# Shaping a minibinder against RlpA

A loop tyrosine, set between a proline and a valine, is a landmark of this site on the endolytic peptidoglycan transglycosylase RlpA from Acetobacteraceae. The binder is a helical protein of 79 residues. All structures, and the direction of every change in binding, are computed and have not been checked by experiment.

Target sequence: MHRLAAPALLLLGLGACSTPPPPAAPQPEASGPPAQRGEASYYGPGFEGKRTASGERFDPGANTAASKTLPLGSVAEVTNLETGQSQRVRITDRGPYVKGRVVDVTPKVAEKIGLKHKGTAPVEVKPVSAPTETAAR

Starting binder: QSALDRRVDEYLDKYYPNASRRDRRRARRMARAMRRARRRGEEAVEEAASEGREEIEDEELKHSLASPGFYKLVMEPLQ

Backbone model:
């Protein structure tokens, strides 16, 4: 565990009483890949145990999802914009193949974020972490 | 009845046995439209699926037919 995120503030640099700067240009904060917005739904029955695009078998009770764009093995947070509920999911599959839909989750995740009864919901999908080397393939 | 129709009917018999006759016809029609569109690429398949799905009355069935699992079922090679 030696991520030396250097204490970046190191530099305050300042020892000094700093001179007041001119009105600063805004500094963009890099916070990782941009979030996606669109519709989400969930897997129907009949796919349990079948292989997903990552090669693992589909488990309707796992915290996983399908995405056409996010790397397999990565983790993203899916927020249902109607309920405000969120769940982190690991991307294991490709799809969905429906215009305007950005993610399909397992039925368990759909229950957790309040999506299941309507079947779809507007969501925000925020990438959280990159895949590990094994999953990145 | 085509092989694709039988595949769809077997799926519905197992997971949605109470689907109406009307929704069964709509699901079969949707699957056929998706398969015919595959030569035009993924966007055409998505459009056919969206159009066919909009006619489905049973909400749980409608969402199942939009899932990656159903897409894979429709696109599997036929015997």
């Amino acid at each position: 565990m030696h991520r030396l995120a250097a204490p970046a503030l190191l530099l305050l640099g300042l020892g000094a009483c700093s001179t007041p700067p001119p009105p600063a240009a805004p500094q963009p904060e890099a916070s990782g890949p941009p979030a996606q917005r669109g519709e989400a739904s969930y897997y129907g029955p009949g796919f349990e145990g079948k292989r997903t695009a990552s090669g693992e078998r589909f488990d309707p009770g796992a915290n996983t999802a399908a995405s056409k764009t996010l790397p397999l093995g990565s983790v993203a947070e899916v927020t249902n914009l109607e309920t405000g509920q969120s769940q982190r999911v690991r991307i294991t599959d490709r799809g969905p193949y429906v215009k305007g839909r950005v993610v399909d989750v397992t039925p368990k995740v759909a229950e957790k974020i309040g999506l299941k009864h309507k079947g779809t919901a507007p969501v925000e999908v925020k990438p959280v972490s990159a895949p590990t080397e094994t999953a990145a393939r | 009845q085509s092989a694709l129709d039988r595949r769809v009917d077997e799926y519905l018999d197992k997971y949605y046995p109470n689907a109406s006759r009307r929704d069964r016809r709509r699901a079969r029609r949707m699957a056929r439209a998706m398969r015919r569109a595959r030569r035009r690429g993924e966007e055409a398949v998505e459009e056919a699926a969206s159009e066919g799905r909009e006619e489905i009355e049973d909400e749980e069935l409608k969402h199942s037919l939009a899932s990656p699992g159903f897409y894979k079922l429709v696109m599997e090679p036929l015997q």

That tyrosine is the target's Tyr97. Each variant makes substitutions in the baseline, the best binder so far, and is compared with it.

## The loop before helix 5 and the face of helix 3

Ser67Leu puts a hydrophobic side chain in the binder loop between helices 4 and 5. The starting design has no reliable placement on RlpA, so the serine's partners are unknown. The variant ranks lower and is dropped. Its own placement is also uncertain, leaving no contacts to explain the result.

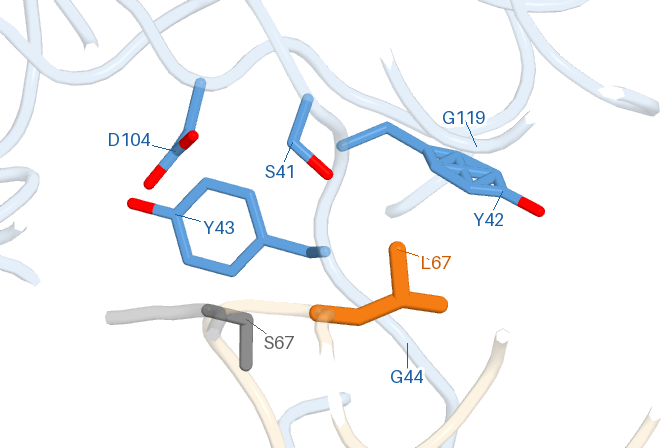
Ser67Leu near target Tyr42, Tyr43 and Asp104, with the old side chain gray, the new one orange and target residues blue. In every panel, a dashed line is a polar contact in that particular model; the description keeps to bonds found in a majority of the models.

Glu46Leu removes a charge from helix 3, again at a position with no known partners. The ranking is essentially unchanged, and the starting design remains the baseline. The leucine rests against target Tyr97, but this hydrophobic contact apparently brings no net gain.

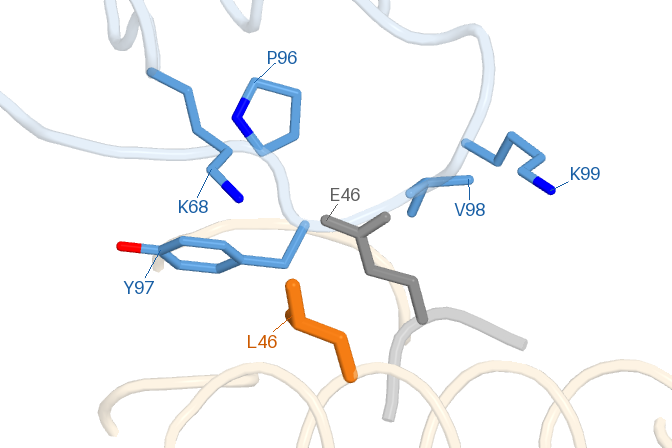
Glu46Leu with target Lys68, Tyr97, Val98 and Lys99.

Ser67Glu replaces the loop serine, its contacts still undefined, with a longer, acidic residue. This substitution is expected to hurt. No dependable binding arrangement emerges, so the cause stays open.

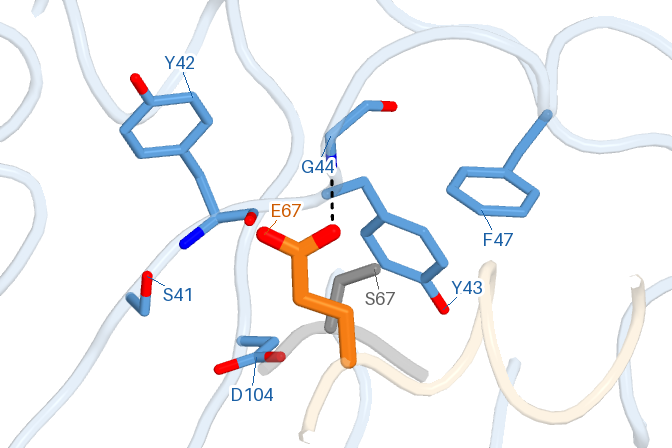
Ser67Glu with target Tyr42, Tyr43, Phe47 and Asp104.

Pro68Ser changes the next residue, a helix 5 proline with no assignable contacts. The variant ranks far higher and becomes the baseline. Ser68 sits against target Tyr43 and hydrogen-bonds to target Asp104 through both its backbone and its side chain. Proline has neither an amide hydrogen nor a hydroxyl to offer a carboxylate, so serine probably supplies an anchor that was missing.

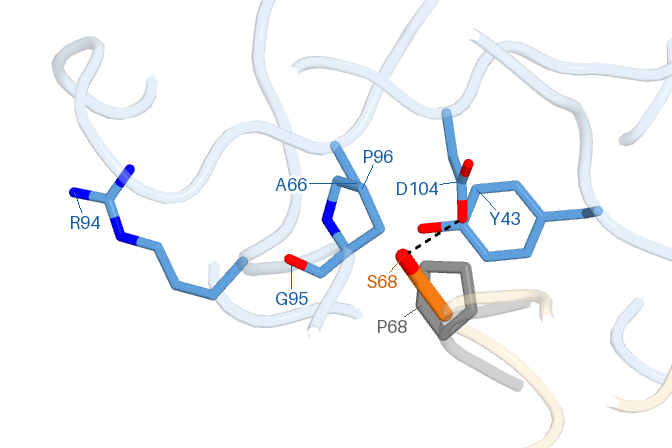
Pro68Ser with target Tyr43, Arg94 and Asp104.

## Helix 4 and the surrounding helices

Ala66Gly removes a methyl group from helix 4, where the alanine's backbone hydrogen-bonds to target Arg101. The result ranks worse, and the baseline stands. Glycine keeps that bond. Elsewhere, binder Ser50 gains a hydrogen bond to the backbone of target Lys99, while binder Arg53 comes close to target Arg101. Repulsion between the arginines, or glycine's flexibility, may outweigh the gain in this background.

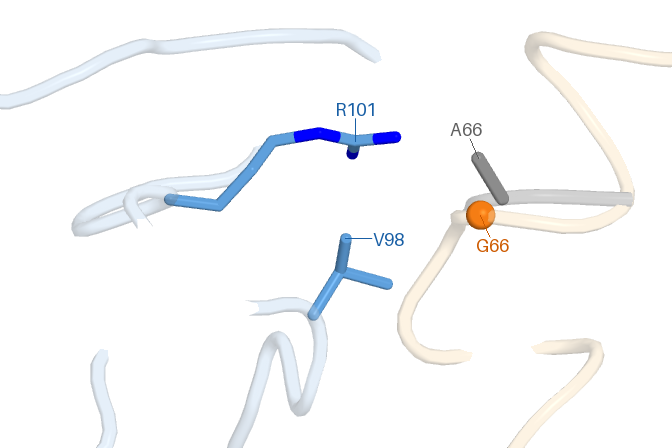
Ala66Gly with target Val98 and Arg101.

Ser64Leu and Ser68Lys come together. Binder Ser64 only grazes target Gly44 and Pro45, whereas Ser68 engages target Tyr43 and Asp104. The pair ranks far lower, and the binder can no longer be placed reliably. Losing the serine hydroxyl beside Asp104 is a plausible cause, but the effects of the two substitutions cannot be separated.

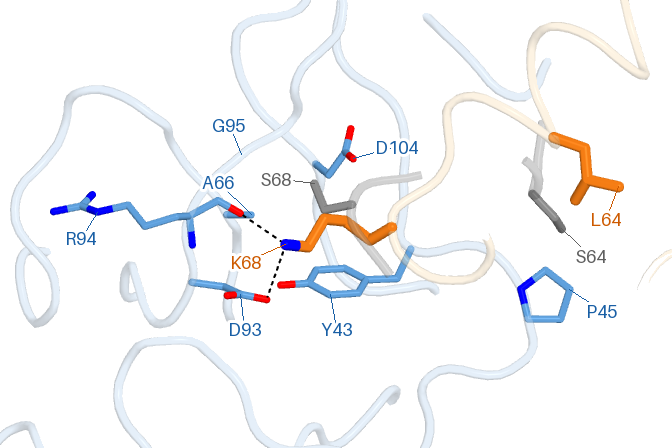
Ser64Leu and Ser68Lys with target Tyr43, Pro45, Arg94 and Asp104.

Val45Ile slightly enlarges a helix 3 residue that has no lasting contact with RlpA. It ranks below the baseline. Isoleucine finds no consistent partner either, so the contacts do not explain the loss; the binder's own packing may be involved.

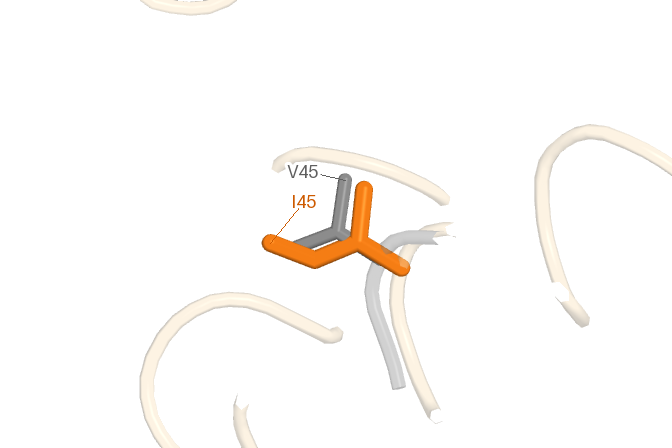
Val45Ile, with no target residue near enough to draw.

Lys14Glu reverses a charge on helix 1, at a residue without a regular partner on the target. The substitution is expected to hurt greatly. The modelled complex becomes uncertain, which suggests that charge outside the contact surface can influence the binder's fold or orientation.

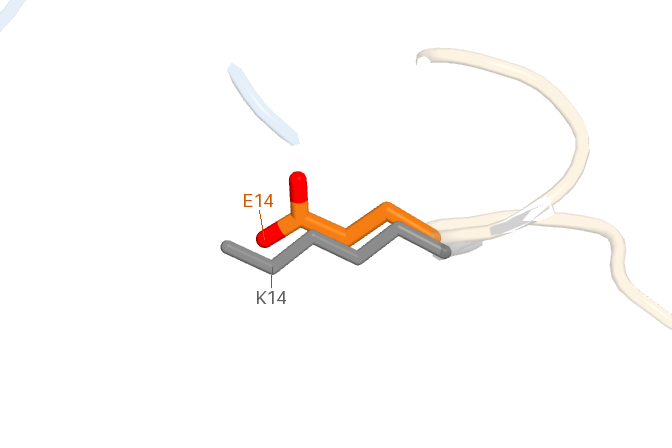
Lys14Glu overlaid on the baseline's pose, with no target residue close enough to show.

His63Tyr places a larger ring on helix 4, where histidine lies against target Gly119. This variant ranks far worse. It has no trustworthy placement, and one possibility is that tyrosine is too long for the space that histidine occupies.

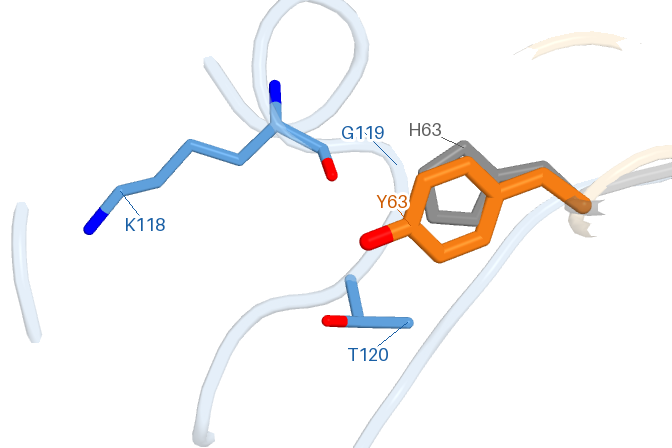
His63Tyr overlaid on the baseline's pose, beside target Lys118, Gly119 and Thr120.

## Around the target's Tyr97 and Tyr43 loops

Arg53Ala trims a helix 3 arginine that only brushes target Val98. The variant ranks far better, so Arg53Ala joins Pro68Ser in the baseline. Alanine makes no persistent target contact, but binder Ser50 gains a hydrogen bond to the backbone of target Lys99. This target loop carries both Lys99 and Arg101, and removing a bulky positive side chain probably lets helix 3 settle against it more easily.

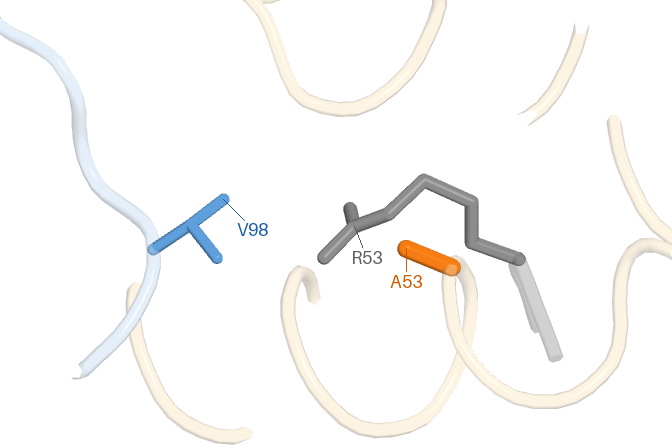
Arg53Ala with target Val98.

Ser67Arg lengthens the binder's loop serine, which now lightly touches target Tyr42, Tyr43, Gly44 and Asp104. It ranks much lower than the new baseline. Arginine does hydrogen-bond to target Ser41 and the backbone of Tyr42, and it leans on that tyrosine too. Accommodating so large a residue beside binder Ser68 may cost more than those contacts return.

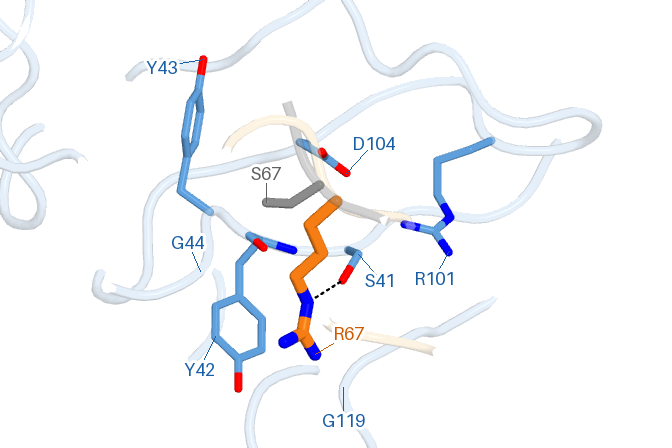
Ser67Arg with target Ser41, Tyr42, Tyr43 and Asp104.

Ser67Lys offers a slimmer positive side chain in place of the same lightly engaged serine. It too is expected to hurt badly. Lysine lies along target Ser41, Tyr42 and Tyr43 and hydrogen-bonds to the Tyr42 backbone. Since leucine and glutamate also lose ground here in the starting design, size seems a likelier cause than charge.

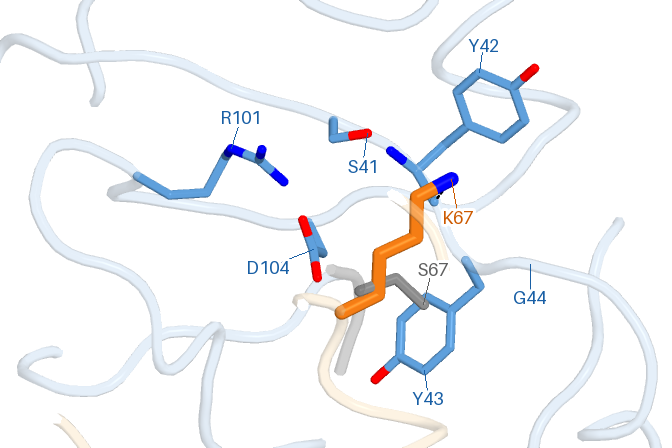
Ser67Lys with target Ser41, Tyr42 and Tyr43.

Glu42Asp shortens a helix 3 glutamate that forms a salt bridge with target Lys68 and rests on target Tyr97. The variant ranks far lower. Aspartate loses the salt bridge and only skims the tyrosine. The charge is unchanged, so the extra methylene of glutamate probably provides the reach this position needs.

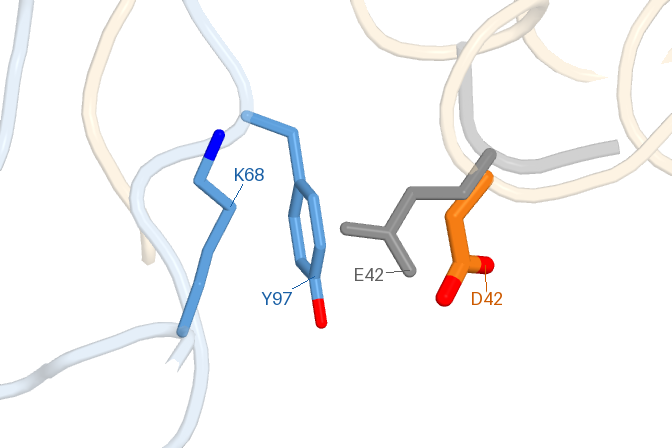
Glu42Asp with target Lys68 and Tyr97.

Ser67Gln puts a neutral, polar side chain where serine has only glancing contact with target Tyr42 to Gly44 and Asp104. The result ranks far worse. Glutamine presses against target Tyr43 and hydrogen-bonds to the backbone of Gly44. A loss with an uncharged residue again points toward bulk as the problem.

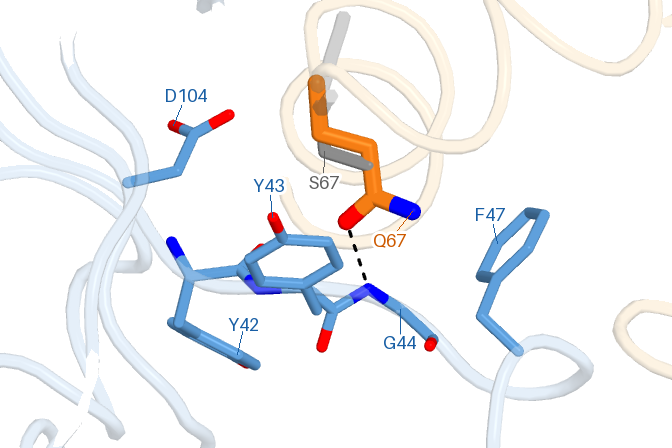
Ser67Gln with target Tyr43, Gly44 and Phe47.

Ser50Thr is paired with Ala66Gly. In this baseline, binder Ser50 hydrogen-bonds to the backbone of target Lys99, and binder Ala66 sits against target Val98. The combination ranks higher, and both substitutions are carried forward.

Thr50 keeps the hydrogen bond and adds packing against Lys99, while Gly66 makes only faint contact with target Pro96, Val98 and Arg101. New hydrogen bonds also link binder His63 to target Ser41 and binder Ser68 to the backbone of target Arg94. Threonine's added methyl and glycine's freedom may together let the interface adjust. Ala66Gly alone ranks worse, but in a baseline that still has Arg53, so neither substitution can be given the credit here.

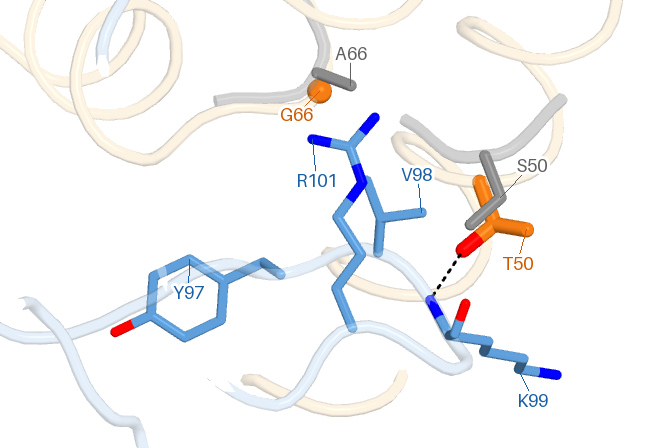
Ser50Thr and Ala66Gly with target Tyr97, Val98, Lys99 and Arg101.

Ser67Ile brings a branched hydrophobic residue to the loop, where serine now skirts target Arg101 as well as Tyr42 to Gly44 and Asp104. It ranks far below the baseline. Isoleucine packs against target Tyr43, Phe47 and Asp104, and other contacts rearrange. Binder Ala49, Glu54 and His63 gain packing with target Tyr97, Lys99 and Ser41, respectively. However, binder Glu42 loses its packing with Tyr97, and binder Glu46 gives up both its salt bridge to target Lys68 and its packing with Lys99. Bulk in the loop appears to shift the binder at the expense of these glutamates.

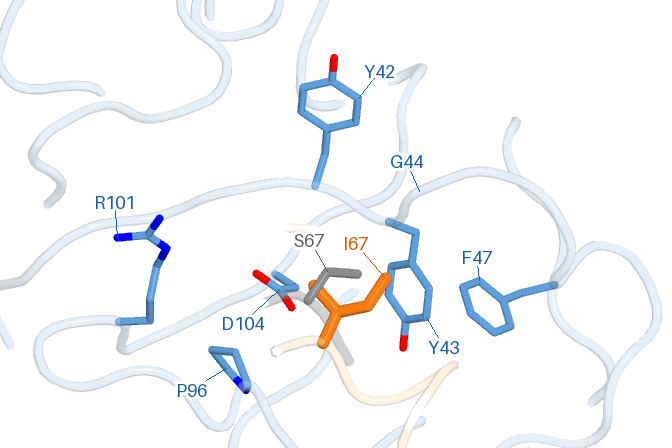
Ser67Ile with target Tyr43, Phe47 and Asp104.

Tyr71His exchanges a helix 5 tyrosine that lies against target Tyr97 for a smaller ring. The variant ranks about level, and the baseline keeps its tyrosine. Histidine still meets Tyr97, suggesting that either ring can serve. Meanwhile, binder His63 trades its hydrogen bond to target Ser41 and its packing with Tyr42 for a hydrogen bond to the backbone of target Lys118.

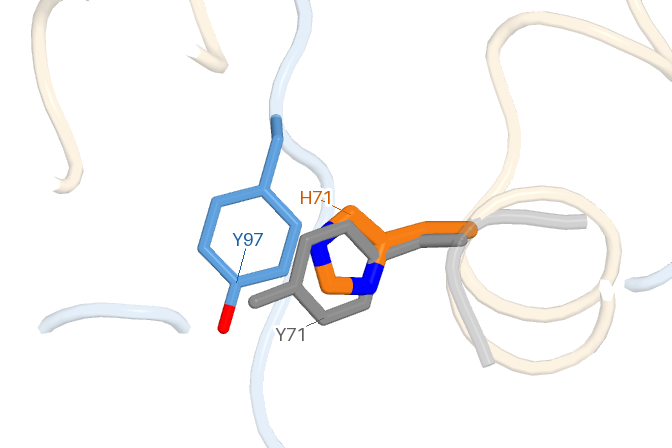
Tyr71His with target Tyr97.

## The whole interface

The best design carries Ser50Thr, Arg53Ala, Ala66Gly and Pro68Ser. It ranks far higher than the starting design, and its interface is predicted with confidence.

Final binder: QSALDRRVDEYLDKYYPNASRRDRRRARRMARAMRRARRRGEEAVEEAATEGAEEIEDEELKHSLGSSGFYKLVMEPLQ

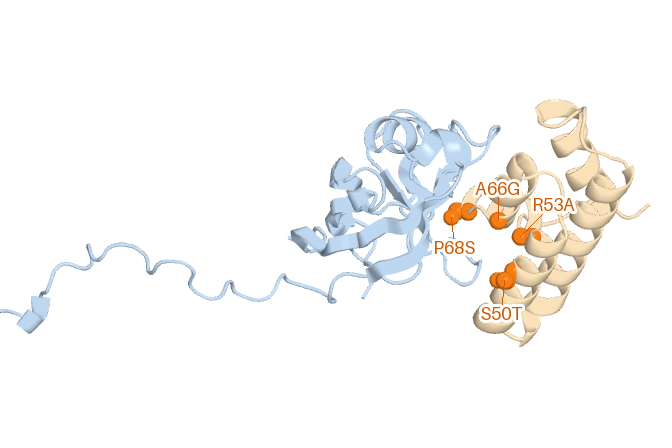
The final complex, with RlpA pale blue, the binder pale orange and side chains that differ from the start as orange spheres.

The predictions favor a small hydrogen-bond donor at binder position 68, where serine fits against target Tyr43 and bonds to Asp104 and the Arg94 backbone. Beside it, position 67 does best as serine: every larger residue tried ranks lower, even when it adds contacts. Histidine is preferred to tyrosine at binder position 63, where it meets target Ser41, Tyr42 and Gly119 and bonds through its backbone to Arg101.

Around target Tyr97, the models favor the full reach of glutamate at binder position 42 and accept either tyrosine or histidine at 71. Binder Glu46 lies along the same loop and forms a salt bridge with target Lys68, although leucine there is neutral in the starting design. Threonine at binder position 50, bonded to the target Lys99 backbone, is favored together with glycine at 66. Binder Tyr11, Tyr15 and Tyr16 cover the target stretch from Pro45 to Phe47, and binder Lys72 reaches target Asp93 and the Arg51 backbone, but no variant tests these positions.

The predictions argue against arginine at binder position 53, near the target's basic loop, as well as added bulk at 67 and a shorter acid at 42. They also counsel care outside the contact surface, where binder Lys14 is preferred to glutamate and Val45 to isoleucine.